The surface that the binder covered on its target, a SnoaL-like domain-containing protein from Bacteria, combined several kinds of chemistry. One stretch of helix offered greasy and acidic side chains, a nearby loop mixed aspartates with a lysine, a second loop was rich in lysine, and a strand with its adjoining loop supplied a proline, a glutamine and an arginine. All structures and all changes in binding described here were computed, and none was measured.

Target sequence: MSLEEKIVSAVHTYLASFERKDLDAIIDLYADDCWIEDPVGSDRKVGKPALREFYQIAMDAGAKGTLESEIRVAGNEAAFAFCIEIETKKGPMTINPIDVMTFNEEGKITSMRAFFGPRNQRMV

Starting binder sequence: MLDSLAKLLENSKRPNLAYAPIALDVAEDPEEFAKLPPAARAKLEEWRPEFEEYRREIEENSR

In the starting model, the binder's first helix lay against the target's helix, where Ser4 and Lys7 met Glu53, and Leu8 met Ile57. The loop after it reached the target's Asp38, Gly41 and Asp43 through Asn16, Lys13 and Arg14. Asp25, Asp29 and Glu32 faced the target's Lys89, while Tyr54, Glu57 and Ile58 on the last helix lay against Pro118 and its neighbours. Each variant below was compared with the template, meaning the best design up to that point.

The first variant carried K13Y. Lys13 sat in the loop after the first helix and touched the target only through its backbone, which hydrogen-bonded to Asp43. The swap was predicted to be harmless, with no real change in affinity, and the template stayed as it was. Tyr13 kept the backbone hydrogen bond and added side-chain contact with Asp43. The main interaction probably survived because it did not depend on the side chain.

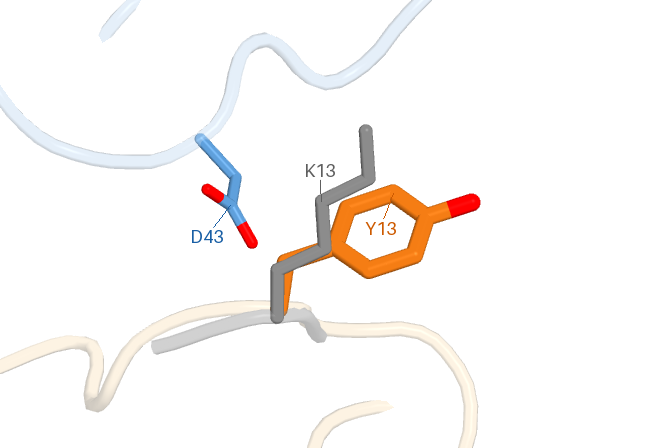
K13Y beside the target's Asp43, with the old side chain in gray, the new one in orange and the target residue in blue. Only one of the repeated predictions is pictured each time, with dashes for its possible hydrogen bonds; the text follows the consensus of the predictions, so the two can differ.

Next came E32L, on the binder's third helix, where Glu32 formed a salt bridge with the target's Lys89. The modelled interface neither improved nor deteriorated appreciably, and the template was kept. Leu32 made only marginal contact with Lys89, so the salt bridge was gone at little predicted cost. One possible reason is that Asp25 and Asp29 still supplied negative charge near that lysine.

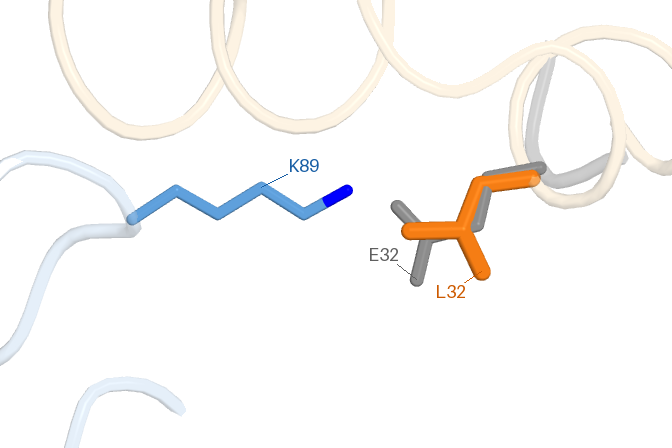
E32L beside the target's Lys89.

Two swaps were then made together, S12E and D25N. Ser12, in the loop after the first helix, had only slight contact with the target's Asp43 and Lys45. Asp25, on the second helix, lay against Thr88 and Lys89 and hydrogen-bonded to the backbone of Lys89. The pair ranked worse than the template, which was retained. Glu12 gained a salt bridge with Lys45, but Asn25 kept only its packing against Lys89. Losing a negative charge beside a lysine may have hurt, although the two swaps were not separated.

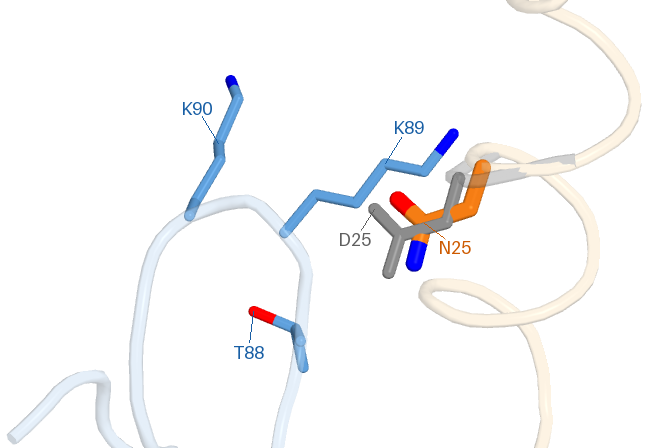
D25N near the target's Thr88, Lys89 and Lys90.

A39E changed a residue on the binder's fourth helix that had no steady contact with the target. This variant ranked better and became the template. Glu39 did not touch the target either. Elsewhere, Ser4 gained a hydrogen bond to Asp60 and the backbone of Ala18 gained one to Gln121, while Met1 lost its backbone hydrogen bond to Asp60 and Tyr19 lost its hydrogen bond to the backbone of Phe54. These mixed changes do not explain the predicted gain.

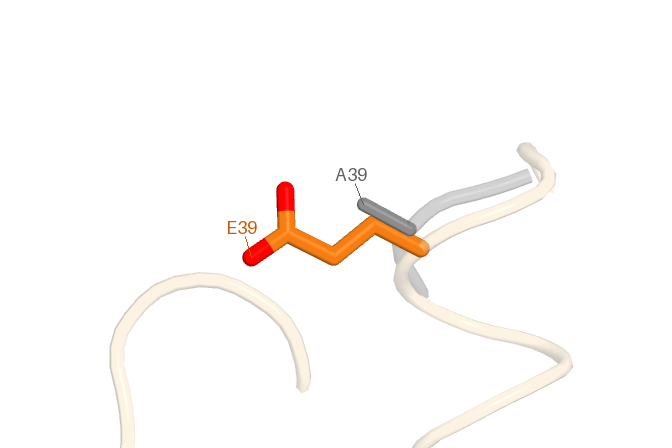
A39E on the binder, with no target residue close enough to be drawn.

On this new template, I22Y and D25T were tried together. Ile22, on the second helix, rested against the target's Ile86, and Asp25 contacted Lys89 and hydrogen-bonded to its backbone. The pair was predicted to be strongly harmful, ranking far worse, and was dropped. Tyr22 grazed Ile57 at most, and Thr25 kept contact with Lys89 but not the hydrogen bond. The salt bridge from Glu32 to Lys89 was also lost. Tyrosine may simply have been too large where isoleucine had fitted, but the share owed to each swap is unknown.

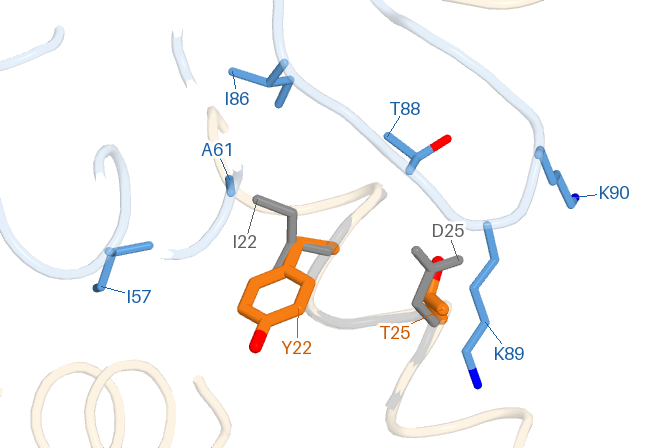
I22Y and D25T near the target's Ile57, Ala61, Ile86, Thr88, Lys89 and Lys90.

S12D and W47F followed as a pair. Ser12 still had only slight contact with the target's Asp43 and Lys45, and Trp47, on the fourth helix, had no steady target contact. Predicted affinity was higher, and the variant became the template. Asp12 formed a salt bridge with Lys45 while sitting close to the like-charged Asp43; Phe47 remained out of contact. The new attraction to Lys45 may have contributed, but Glu12 had made the same bridge in a variant that ranked worse, so the bridge alone is not a full explanation, and W47F may have played a part.

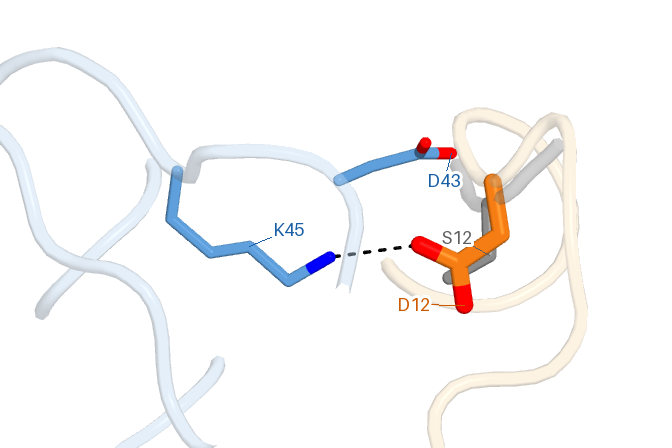
S12D near the target's Asp43 and Lys45.

The next variant joined N16D to I22V. Asn16, in the binder's loop, hydrogen-bonded to the backbone of the target's Asp38, and Ile22 now lay against Ile57 and Ala61. The result was level with the template, which did not change. Asp16 gave up the hydrogen bond and formed a salt bridge with Lys45, while Val22 retained Ile57 but not Ala61. One polar interaction had replaced another, and one small greasy side chain a slightly larger one, which plausibly left the balance even.

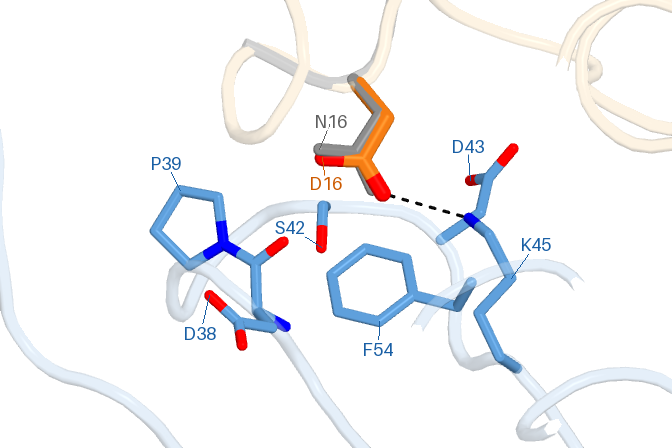
N16D near the target's Asp38, Pro39, Ser42, Asp43, Lys45 and Phe54.

S4Y and N16H were tested together. Ser4, on the first helix, hydrogen-bonded to the target's Glu53 and also touched Gln56 and Ile57; Asn16 hydrogen-bonded to the backbone of Asp38. The modelled interface deteriorated badly, and the template was kept. Tyr4 held its neighbours but lost the hydrogen bond to Glu53, and the nearby salt bridge from Lys7 to Glu53 disappeared as well. His16 kept its hydrogen bond and added contact with Ser42 and Phe54. The bulk of tyrosine in place of a small serine is a likely culprit, though the pair leaves this open.

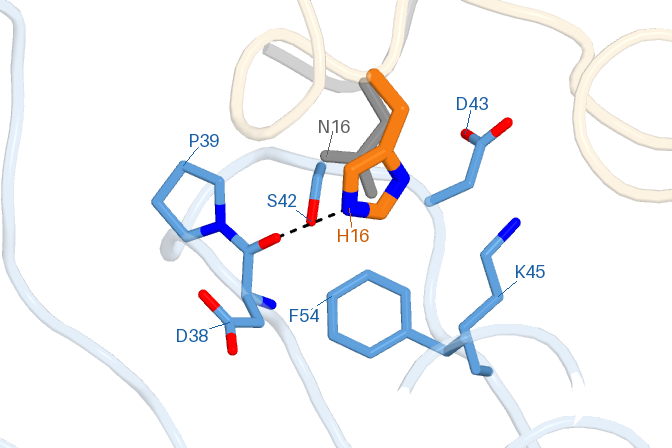
N16H near the target's Asp38, Pro39, Ser42, Asp43, Lys45 and Phe54.

R14K and S62T came next. Arg14 made a salt bridge with the target's Asp43, received further support from a backbone hydrogen bond to the same residue, and used its side chain to hydrogen-bond to the backbone of Gly41. Ser62, near the end of the last helix, hydrogen-bonded to the backbone of Met123. The pair was expected to leave affinity about where it was, so nothing was carried forward. Lys14 kept both hydrogen bonds but lost the salt bridge, and Thr62 kept its own while adding contact with Met123. Both swaps preserved the general character of the side chain, which may be why little changed.

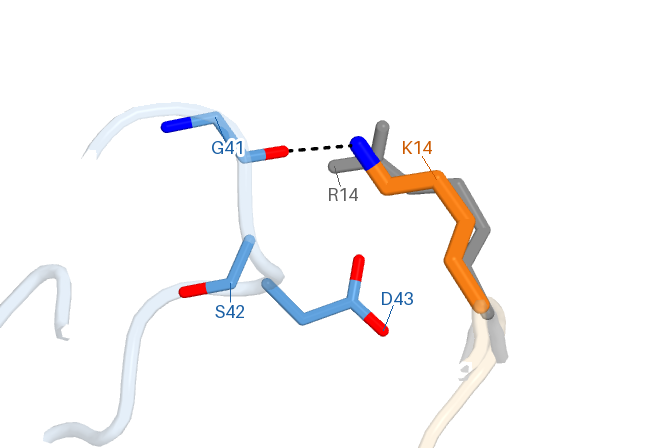
R14K near the target's Gly41, Ser42 and Asp43.

Another pair combined I22P with R55K. Ile22 lay against the target's Ile57 and Ala61, while Arg55, on the last helix, rested on Lys90 despite the like charge. Again the predicted ranking was about equal, and the template stood. Pro22 still touched Ile57 but not Ala61, and Lys55 repeated the contacts of Arg55. Proline is compact and nonpolar, so it probably preserved enough of the greasy contact.

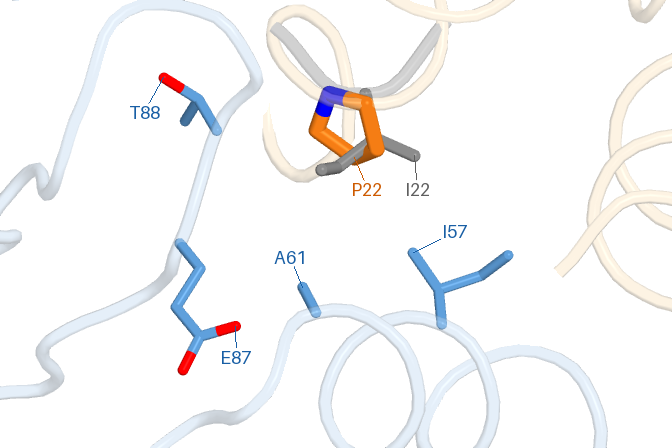
I22P near the target's Ile57, Ala61, Glu87 and Thr88.

D25P and E57T were then introduced together. Asp25 lay against the target's Thr88 and Lys89 and hydrogen-bonded to the backbone of Lys89; Glu57, on the last helix, lay against Pro118. This variant ranked far worse and was discarded. Pro25 retained only contact with Lys89, whereas Thr57 still met Pro118. Proline's side chain offers neither a charge nor a hydrogen-bonding group, which probably suited the lysine-rich loop poorly, but a contribution from E57T cannot be excluded.

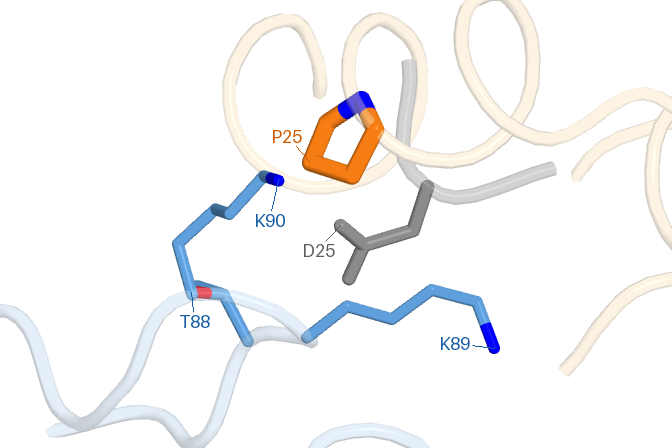
D25P near the target's Thr88, Lys89 and Lys90.

D12E and N16L formed the following pair. Asp12 bridged to the target's Lys45 close to Asp43, and Asn16 hydrogen-bonded to the backbone of Asp38. Predicted affinity was lower, and the template was unchanged. Glu12 kept the salt bridge and also pressed against Asp43; Leu16 lost the hydrogen bond and turned to Phe54. Leucine's side chain cannot hydrogen-bond, a plausible cost here, but this variant did not show which swap mattered.

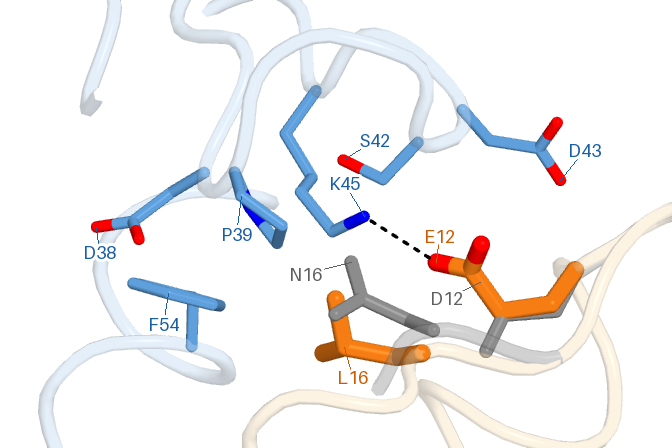
D12E and N16L near the target's Asp38, Pro39, Ser42, Asp43, Lys45 and Phe54.

M1S and L8A changed two greasy residues at once. Met1 touched the target's Ile57, Asp60 and Ala61 and made a backbone hydrogen bond to Asp60, and Leu8 lay against Lys45, Glu53, Phe54 and Ile57. Even so large a trim was predicted to be close to neutral, and the template remained in place. Ser1 and Ala8 made only faint contacts. Tyr19 picked up Ile57 and Ile22 picked up Ile86, which might have offset part of the loss, but the contacts do not fully account for the result.

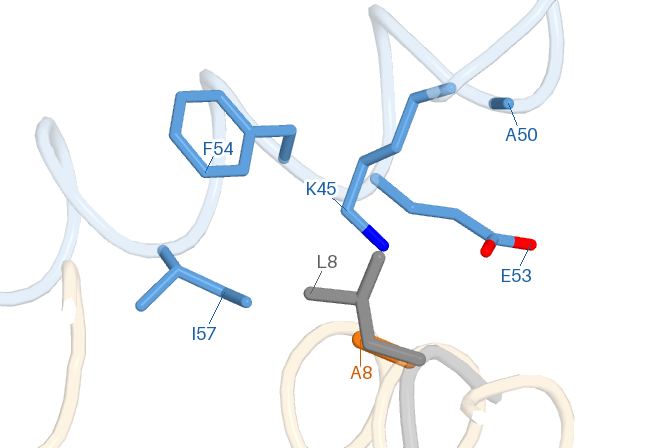
L8A near the target's Lys45, Ala50, Glu53, Phe54 and Ile57.

D12E was then tried alone, replacing the Asp12 that bridged to the target's Lys45 beside Asp43. It ranked worse, and Asp12 stayed in the template. Glu12 still formed the salt bridge and no longer sat close to Asp43, so the local contacts give no clear reason for the drop. The longer side chain may have fitted this spot less well.

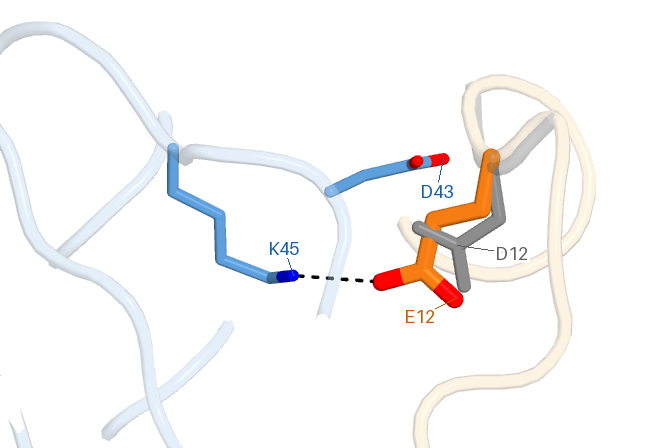
D12E near the target's Asp43 and Lys45.

D25W, also a single swap, replaced the Asp25 that touched the target's Thr88 and Lys89 and hydrogen-bonded to the backbone of Lys89. The variant was expected to reduce affinity and was not carried forward. Trp25 contacted Lys89 alone, and the hydrogen bond was lost. A large, uncharged side chain was probably a poor substitute for a carboxylate beside lysines.

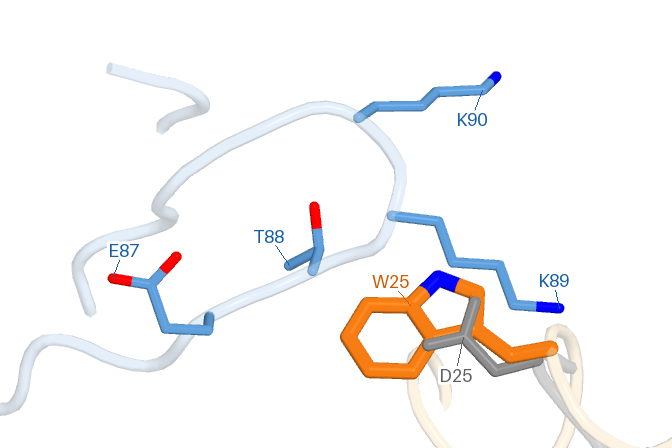
D25W near the target's Glu87, Thr88, Lys89 and Lys90.

I22V was also made by itself, at the position where Ile22 met the target's Ile57 and Ala61. It was predicted to be harmless, ranking about level, and the template kept its isoleucine. Val22 held on to Ile57 and lost Ala61. Valine is only slightly smaller and equally greasy, which fits the small effect.

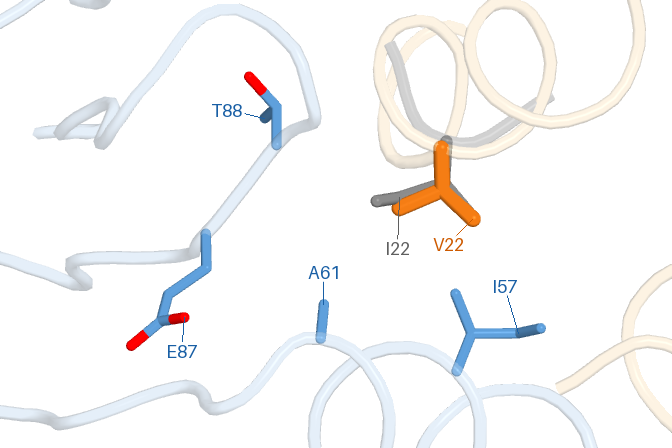
I22V near the target's Ile57, Ala61, Glu87 and Thr88.

The last variant paired L5E with I58F. Leu5, on the first helix, lay against the target's Ile57, and Ile58, on the last helix, against Met93, Pro118 and Gln121. The modelled interface was far worse, and the template was left as it was. Glu5 still touched Ile57, while Phe58 lost Pro118 and reached Arg122 and Met123 instead. Met1 lost its contacts with Ile57 and Asp60. Placing a charge against a greasy isoleucine was probably unfavourable, though the larger Phe58 may have contributed.

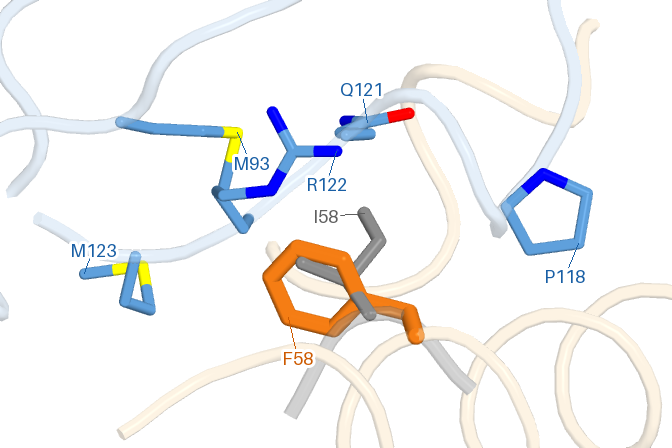
I58F near the target's Met93, Pro118, Gln121, Arg122 and Met123.

The best design overall was therefore the template carrying A39E, S12D and W47F. It ranked far better than the starting design, and its interface was predicted with confidence.

Final binder sequence: MLDSLAKLLENDKRPNLAYAPIALDVAEDPEEFAKLPPEARAKLEEFRPEFEEYRREIEENSR

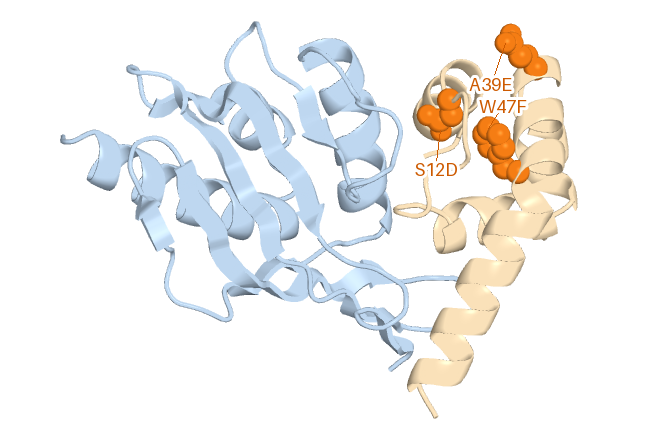
The whole final complex, with the target in pale blue, the binder in pale orange and the side chains that differ from the start shown as orange spheres.

Taken together, the predictions favoured a binder that matched each patch of this target in kind. Facing the lysine-rich loop, position 25 called for aspartate: tryptophan alone ranked worse, and asparagine, threonine and proline all appeared in losing pairs. Glu32 nearby seemed dispensable. Opposite Lys45, position 12 favoured the short acid aspartate over glutamate, even though both formed the salt bridge. Against Ile57, position 22 accepted isoleucine, valine and, in a pair, proline, while tyrosine appeared only in a pair that ranked far worse. Position 16 tolerated a polar or acidic side chain, asparagine or aspartate; leucine and histidine came only in losing pairs, so their own effects remain uncertain. A positive charge at position 14 suited Asp43, with arginine and lysine about equal. The predictions also advised caution about a bulky residue at position 4, a charge at position 5 and a larger aromatic at position 58, although none of these was tested alone. Finally, contact counting was an imperfect guide: trimming Met1 and Leu8 together cost little, while A39E helped without touching the target at all.